Mutating a minibinder against a UBP-type domain-containing protein

The target is a UBP-type domain-containing protein from Rhabditida.

Target sequence: MISVISGQMSHSDQPGPSCLSTGNENIKPPLFAVHPLPSCPHLETIQSVPETGIDARTPCRFCPNVGENWICLTCYTVHCSRHVNGHGPAHFAGSGHPMALSLADLSVWCYACDSYVHNDCMTPAKRAAHISKFGCDVGE

Starting binder sequence: QRYPLITVRPEPDAKPAEYWIDKNGNEFLRDPDGRIYKVVRIVEIKENGRTFYLFYLPLKPYEELQ

Backbone model:
């Protein structure tokens, strides 16, 4: 069955205050899913999340951009995406640090492998970013 | 066990996926490998004029549970 109807009949579709589901009726094809590799040779470059944590709204280090920024998983500096001013790819070129986490959608990109990657070693960084962005952990 | 996330982007620089709602209101996602998951939660993210979706999925595909 193909039916996408807004929740006009529902007077409460919120399970709790910590995280909200939105946008079901607004999801229109075509859809494109990040489909990451389970590993890459550069996982060893990933360092522990700093004790200061991750702030998902941190501006790019080299421009005022907020939104669609990437945090380096080696040094935890924040740079804008290739769709903004390209400071993320420039950081890879200058530092050799290959892996970055998107503060927009929490995907991880490896510039050296030209691929999305997901591995359990990234969980602390993804959890910290998720909590900063949404105020709750994935399972809350 | 944590729910894995699948991120859906507005541009075709990722792989095709499908989303639908059945007659009972259950939400489903087919990932690029063709695995079907019963969706736990969807979060819409709008940044810089672009819309992203986070799909929270069970660890096991729907087909494996049947």
């Amino acid at each position: 069955m193909i039916s996408v109807i807004s929740g006009q009949m529902s007077h409460s579709d919120q399970p709790g205050p910590s995280c909200l589901s939105t946008g079901n009726e607004n999801i229109k094809p075509p859809l494109f899913a990040v489909h990451p590799l389970p590993s890459c040779p550069h996982l060893e470059t990933i360092q522990s999340v700093p004790e200061t944590g991750i702030d998902a709204r941190t501006p790019c280090r080299f421009c005022p951009n907020v939104g669609e920024n990437w945090i380096c998983l080696t040094c935890y500096t924040v740079h804008c995406s290739r769709h903004v001013n390209g400071h993320g790819p420039a950081h890879f070129a200058g530092s050799g640090h290959p892996m970055a986490l998107s503060l927009a959608d929490l995907s991880v990109w490896c510039y050296a492998c030209d691929s999305y990657v997901h591995n359990d070693c990234m969980t602390p960084a993804k959890r910290a970013a998720h909590i900063s962005k949404f105020g709750c952990d994935v399972g809350e | 066990q944590r729910y894995p996330l699948i991120t859906v982007r507005p541009e075709p620089d990722a792989k095709p996926a499908e989303y639908w709602i059945d007659k009972n209101g259950n939400e489903f996602l087919r990932d690029p490998d063709g695995r079907i998951y019963k969706v736990v939660r969807i979060v819409e993210i709008k940044e810089n004029g672009r819309t992203f979706y986070l799909f929270y999925l069970p660890l096991k595909p729907y087909e494996e549970l049947q």

All structures and binding effects here are computed predictions, not measurements.

1. The Ala17Val + Glu27Asp mutant's predicted grip on the target is tighter than the starting binder's. Binder loop position 17 keeps its backbone hydrogen bond to target Leu31, and the branched valine adds hydrophobic contact with Leu31 and Ala33. Strand residue Asp27 still hydrogen-bonds to target Asn24 and, in a shifted pose, also reaches Ser6. Either mutation could supply the gain, and both carry forward as the incumbent.

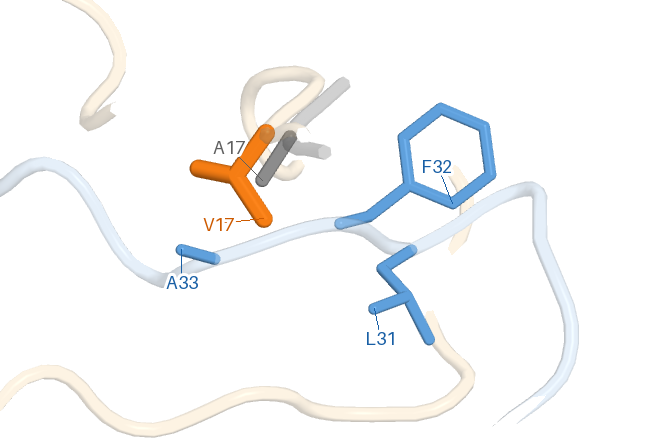
Ala17Val beside target Leu31, Phe32 and Ala33, with the old side chain gray, the new one orange and target residues blue. Here and below, any dashes link polar atoms that lie close in one sampled model; the discussion ignores those that don't recur across predictions.

2. Mutant Arg2Lys + Glu44Lys is predicted to be affinity-lowering. Binder loop position 2 has no lasting contact either way. In the fifth strand, Lys44 forms a salt bridge with target Glu25, but the binder moves, and Glu44's backbone bond to target Ser3 and contact with Ile5 disappear. The new charge pair may not repay those losses. The incumbent stays.

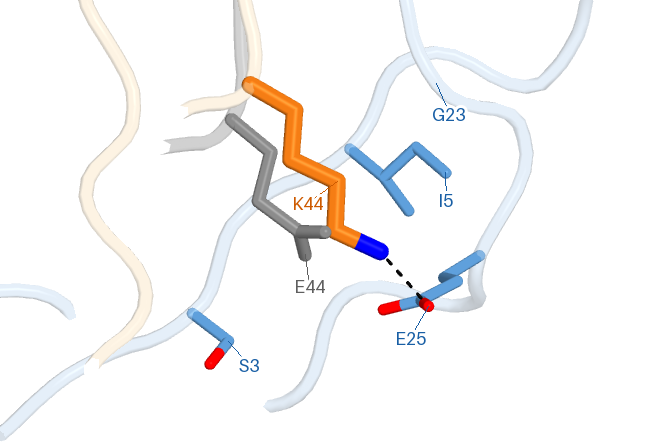
Glu44Lys with target Ser3, Ile5, Gly23 and Glu25.

3. The binder with Arg41Met + Leu54Phe is a far weaker predicted hit than the incumbent and is dropped. Both are strand positions. Met41 remains against target Val4, Gln8 and Met9 but lacks arginine's hydrogen bond to the Gln8 backbone. Phe54 adds target Leu106 to the Asp105 and Phe134 contacts that leucine makes. The missing bond or crowding by the ring could be responsible.

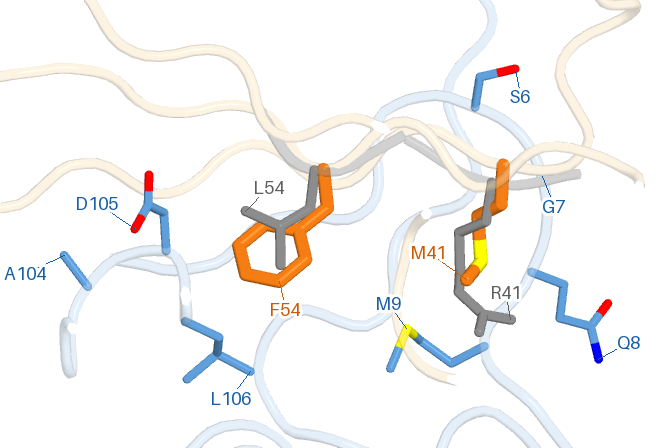
Arg41Met + Leu54Phe with target Gln8, Met9, Asp105 and Leu106.

4. Under Ile6Arg + Val43Ile, modelled binding is worse. In the binder's first strand, Arg6 rests against target Ala33, which isoleucine only grazes. In the fifth, Ile43 keeps target Phe134 and adds Cys19. These local gains do not explain the decline, although the pose changes and binder Thr7 loses its hydrogen bond to target Asp105. Neither mutation is kept.

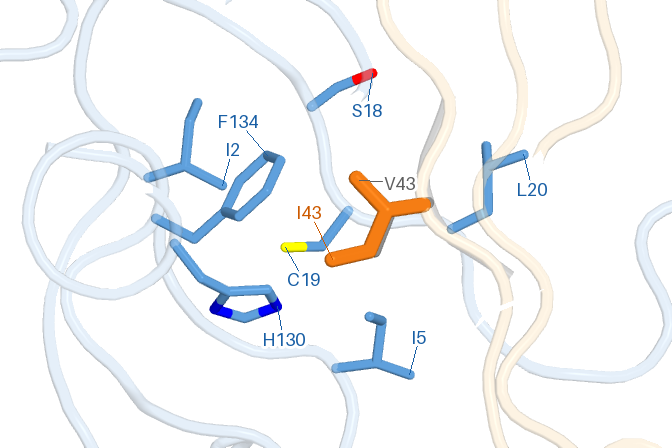
Val43Ile with target Cys19, His130 and Phe134.

5. If Tyr3Trp + Arg50Asn is tested, it is expected to come out far behind the incumbent. The large Trp3 ring, on a binder loop, trades target Gly139 for a patch including Lys126, Arg127 and His130 as the binder repositions. In the sixth strand, the short, neutral Asn50 hydrogen-bonds to target Glu68 but gives up arginine's salt bridge to it and the His83 contact. That loss plausibly outweighs the extra packing, and the pair is discarded.

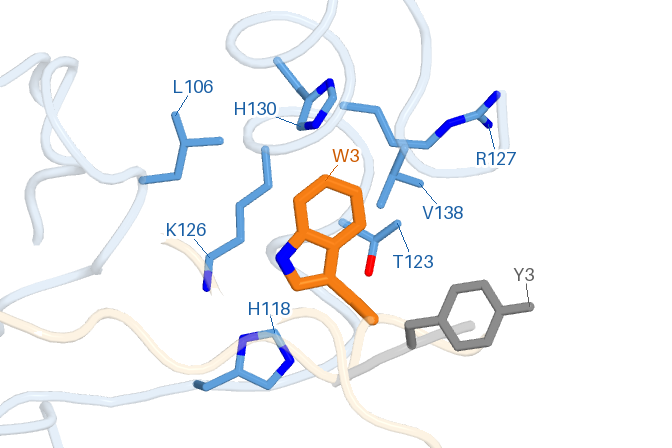
Tyr3Trp with target Lys126, Arg127 and His130, the old binder laid onto the new pose.

6. The Arg9Lys + Arg50Glu mutations severely compromise predicted affinity. Binder Arg9, in the first strand, makes a backbone bond to target Phe32, a salt bridge to Asp105 and hydrogen bonds to Ser107 and Tyr116. Lysine keeps the charge without the branched guanidinium group and, in the altered pose, merely brushes Phe32. Binder Glu50 disengages, perhaps repelled by target Glu68. Either loss could be costly; the incumbent stands.

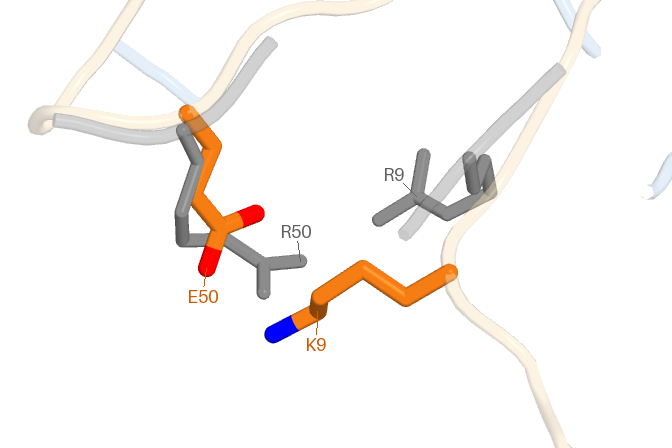
Arg9Lys + Arg50Glu, the old binder laid onto the new pose, with no target residue close enough to draw.

7. The Val8Phe + Asn48His + Phe52Tyr mutant's computed grip is much looser than the incumbent's. Loop residue His48 keeps the hydrogen bond to target Asn65 and adds bonds to the Val66 and Gly67 backbone, while strand residue Tyr52 bonds to target Glu68. Phe8, however, loses valine's contact with target Leu31, and the pose moves. A bulky ring may fit the first strand poorly, but its effect is not isolated. All three are set aside.

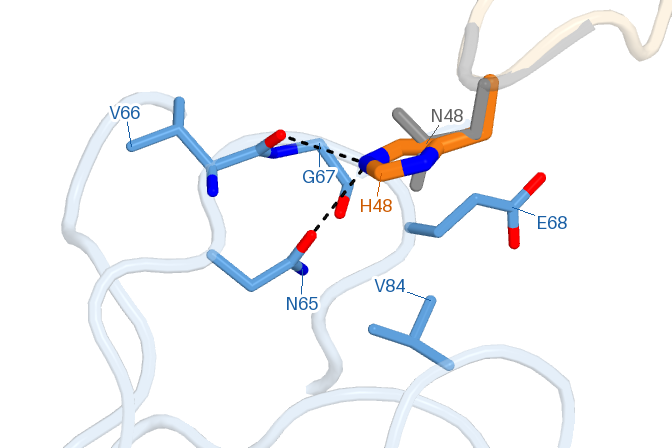
Asn48His with target Asn65, Val66, Gly67 and Glu68.

8. Mutant Thr7Val + Asp27Gln is classed as affinity-lowering in the prediction and is not retained. Valine has threonine's shape but no hydroxyl to offer target Asp105. The backbone bond to target Val34 also passes from binder position 7 to Ile6, suggesting that the first strand slips out of register. The longer Gln27 loses aspartate's hydrogen bonds to target Ser6 and Asn24, another possible cost.

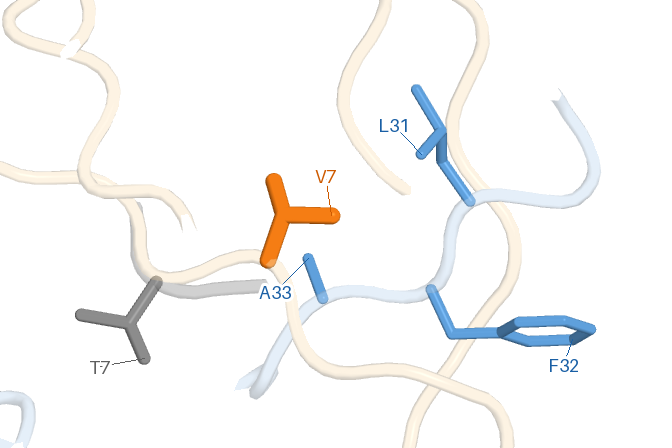
Thr7Val with target Leu31, Phe32 and Ala33, the old binder laid onto the new pose.

9. The binder with Ile6Leu + Tyr19Lys + Arg50Lys is modelled as a much weaker hit than the incumbent. Leu6 settles against target Ala33, while Lys19, in the second strand, keeps target Ile27 but loses the ring's contact with Leu31. Lys50 scarcely reaches target Glu68 and forms no salt bridge, so positive charge alone appears not to replace arginine. The incumbent is unchanged.

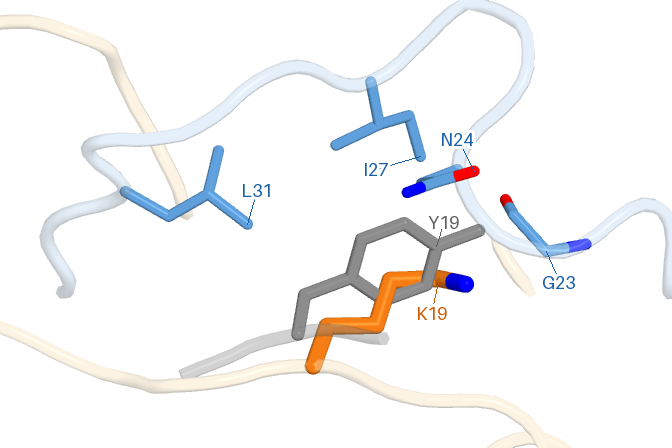
Tyr19Lys with target Asn24, Ile27 and Leu31.

10. Under Lys15Leu + Ile45Phe, predicted binding is far worse, and neither mutation carries forward. Loop residue Leu15 preserves the backbone bond to target Ala33 and the His35 contact. Strand residue Phe45 keeps target Lys133 and Phe134 and spreads onto Pro17, Ala104 and Asp105. The binder shifts, and its Val8 leaves target Phe32 and Ala33, so the ring may be accommodated at the expense of the first strand.

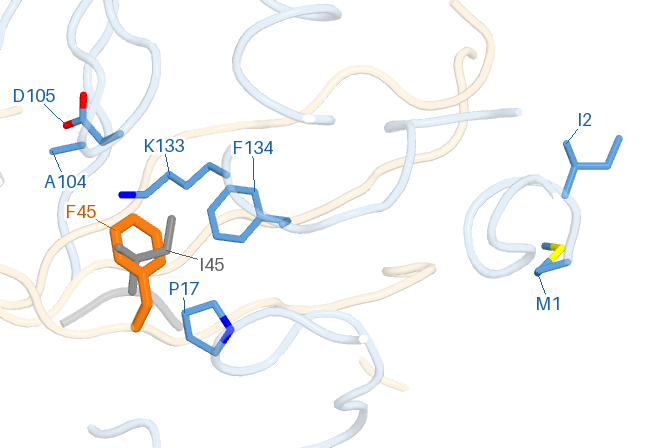
Ile45Phe with target Pro17, Ala104, Asp105, Lys133 and Phe134.

11. If Tyr19Glu + Asp27Leu + Phe52Tyr is tested, it is predicted to fall far behind the incumbent. Glu19 exchanges target Ile27 for a salt bridge to Lys28, and Tyr52 again bonds to target Glu68. Nonpolar Leu27 cannot keep the hydrogen bonds to target Ser6 and Asn24. In the new pose, binder Thr7 also loses its bonds to target Val34 and Asp105. The added polar contacts seem insufficient compensation, and the mutant is dropped.

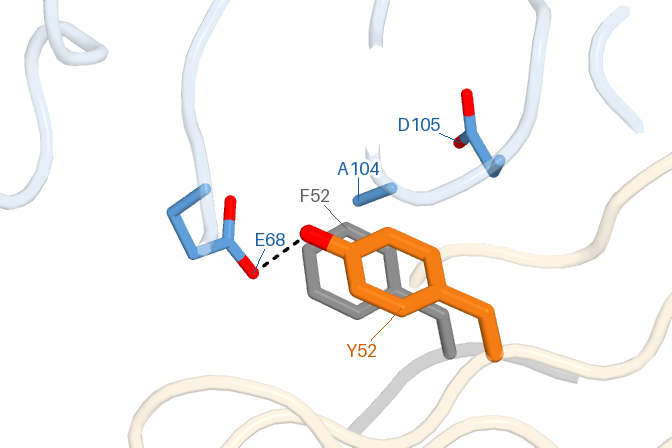
Phe52Tyr with target Glu68, Ala104 and Asp105.

12. The Lys15Ser + Tyr19Phe mutations compromise computed affinity. Ser15 retains lysine's backbone bond to target Ala33 and contact with His35. Phe19, lacking the hydroxyl, stays on target Ile27 but touches Asn24 instead of Leu31. These modest contact changes do not clearly explain the decline. The incumbent remains.

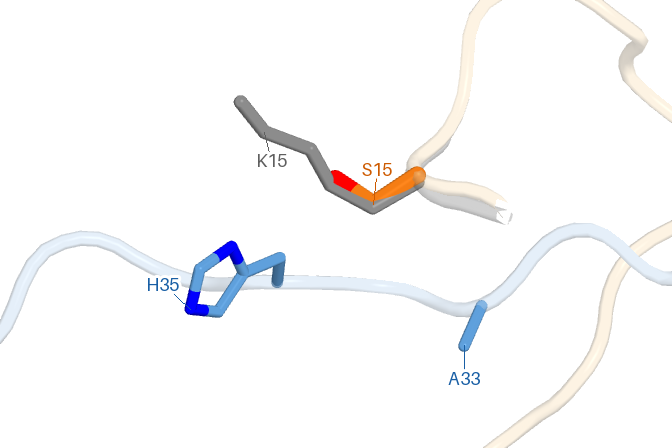
Lys15Ser with target Ala33 and His35.

13. The Glu11Asp + Tyr56Asp mutant's predicted grip is about as tight as before. Loop residue Asp11 swaps contact with target His83 for a salt bridge to Arg82, which binder Asp13 also engages. Strand residue Asp56 loses tyrosine's hydrogen bond to target His130 and contact with Val138. Gains and losses may cancel. Binder Thr7's bond to target Asp105 goes too, so losing it need not mean a decline. The incumbent is kept.

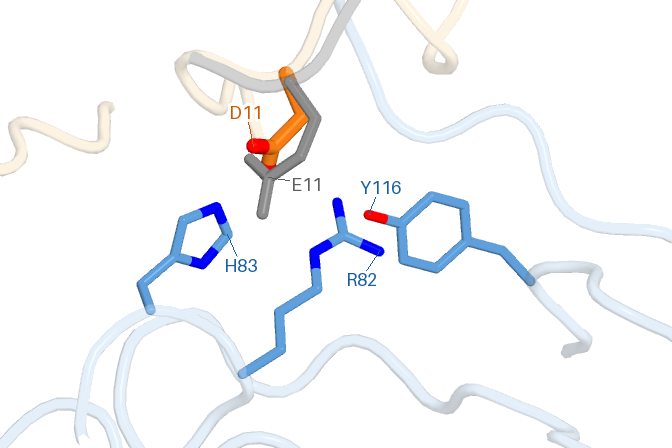
Glu11Asp with target Arg82, His83 and Tyr116.

14. Mutant Ile6Leu + Thr7Ser is predicted to be affinity-enhancing and becomes the incumbent. Leu6 makes fuller contact with target Ala33 than isoleucine does. Ser7 preserves the backbone bond to target Val34 and the hydrogen bond to Asp105, and now also nestles against Val34. Removing branching near the backbone while keeping the hydroxyl may seat the first strand better, though neither mutation is tested alone.

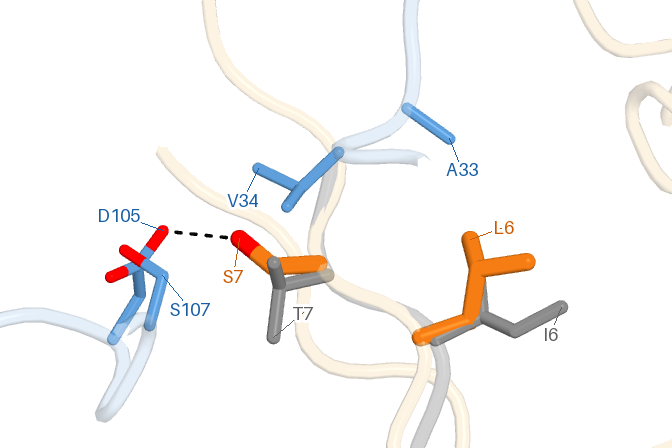
Ile6Leu + Thr7Ser with target Ala33, Val34, Asp105 and Ser107.

15. The binder with Arg50Phe + Leu54Lys is a far weaker predicted hit than the incumbent and is rejected. It cannot be placed reliably on the target, so its contacts are unknown. Phenylalanine cannot reproduce Arg50's salt bridge to target Glu68, and lysine puts a charge where Leu54 lies against target Asp105 and Phe134. Either could undermine the sixth strand's fit.

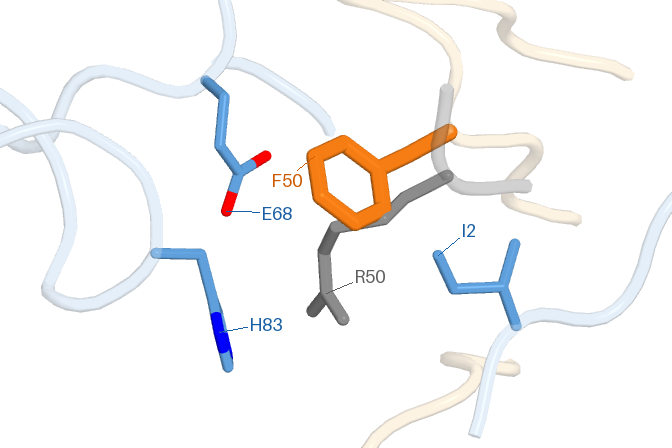
Arg50Phe with target Ile2, Glu68 and His83.

16. Under Arg2Lys + Pro4Met + Ala14Asn, modelled binding is better, and all three mutations enter the incumbent. Lys2 and Met4 make no persistent target contact, and loop residue Asn14 touches target Phe32 and Ala33 as alanine does. Nearby, binder Glu11 gains a hydrogen bond to target His83 and binder Pro12 meets Phe32, while backbone bonds to target Met1 and Ser3 are lost elsewhere. The benefit may be indirect, through a better-seated loop.

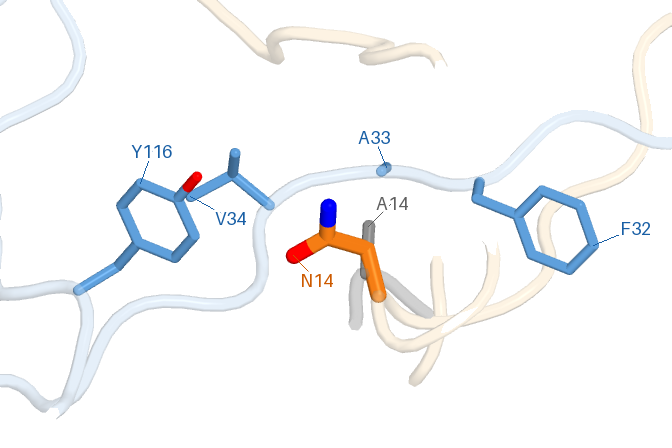
Ala14Asn with target Phe32, Ala33, Val34 and Tyr116.

17. If Val17Ala + Glu44Gln + Ile45Val is tested, it is expected to come out roughly level with the incumbent, which stays. Ala17 keeps its backbone bond to target Leu31 but sheds valine's packing. Binder position 44 is now out of contact with either side chain. The smaller Val45 loses target Ala104 while retaining Lys133 and Phe134. This trimming seems tolerated, which cautions against crediting Val17 alone for mutant 1.

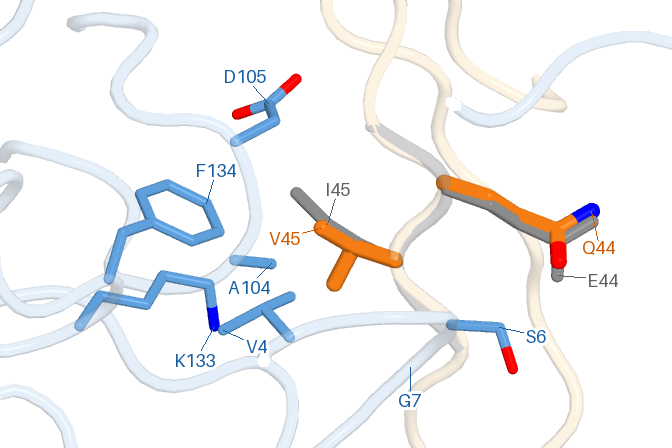
Glu44Gln + Ile45Val with target Val4, Ala104, Lys133 and Phe134.

18. The Glu11Thr + Lys46Phe mutations compromise predicted affinity and are not adopted. The shorter, neutral Thr11 loses the hydrogen bond to target His83 and only skims Phe32. Binder strand position 46 has no stable contact before or after. Binder Arg9 also loses its hydrogen bond to target Tyr116 and its packing against Val34 and Asp105, suggesting that the loop mutation disturbs this neighbour.

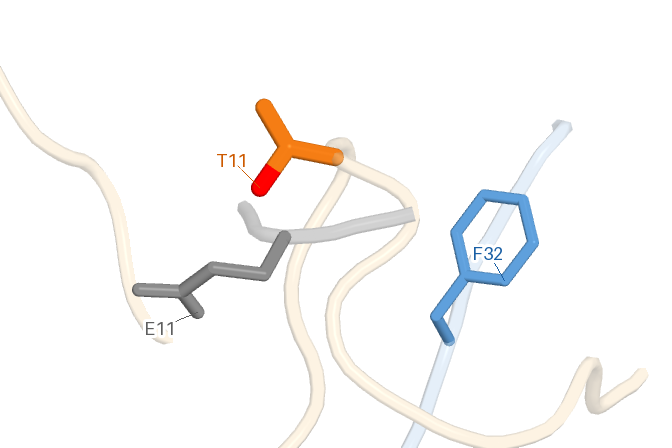
Glu11Thr with target Phe32, the old binder laid onto the new pose.

The best design is mutant 16, which carries Arg2Lys + Pro4Met + Ile6Leu + Thr7Ser + Ala14Asn + Ala17Val + Glu27Asp. It is predicted to bind far better than the starting binder, with a confidently modelled interface.

Final binder sequence: QKYMLLSVRPEPDNKPVEYWIDKNGNDFLRDPDGRIYKVVRIVEIKENGRTFYLFYLPLKPYEELQ

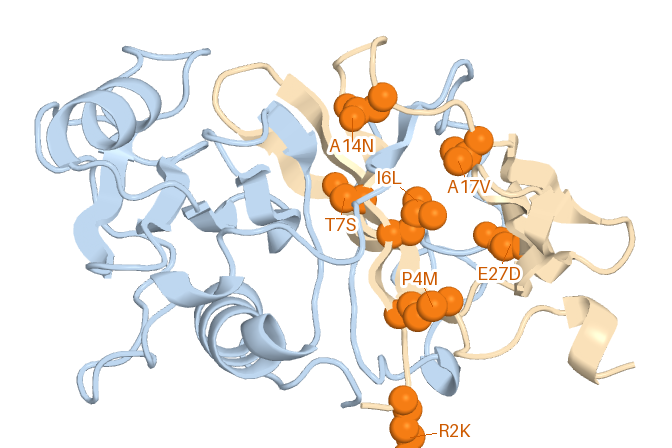
The final complex, target pale blue and binder pale orange, with side chains that differ from the start as orange spheres.

The predictions favor a binder that pairs with the backbone of target Leu31 to Val34 through binder positions 7, 9, 15 and 17. Along this stretch they favor leucine at 6 together with a small hydroxyl side chain at 7, arginine at 9 for target Asp105 and Tyr116, and an acid at 11 for target His83 or Arg82. Compact hydrophobic residues suit 8 and 17, while tyrosine at 19 and aspartate at 27 suit the target loop from Thr22 to Ile27.

They also favor arginine at binder position 50, facing target Glu68 and His83: every mutant replacing it fares far worse, though each carries other mutations. Moderate-sized aliphatic side chains at 43, 45 and 54 suit the target helix around Phe134, with phenylalanine at 52 against target Ala104 and Asp105.

With the same caveat about combined mutations, the predictions argue against phenylalanine at binder positions 8, 45 or 54, tyrosine at 52, lysine at 9, 50 or 54, and removal of the hydroxyl at 7. They generally favor preserving the backbone pairing and both arginine salt bridges over adding contacts that displace them.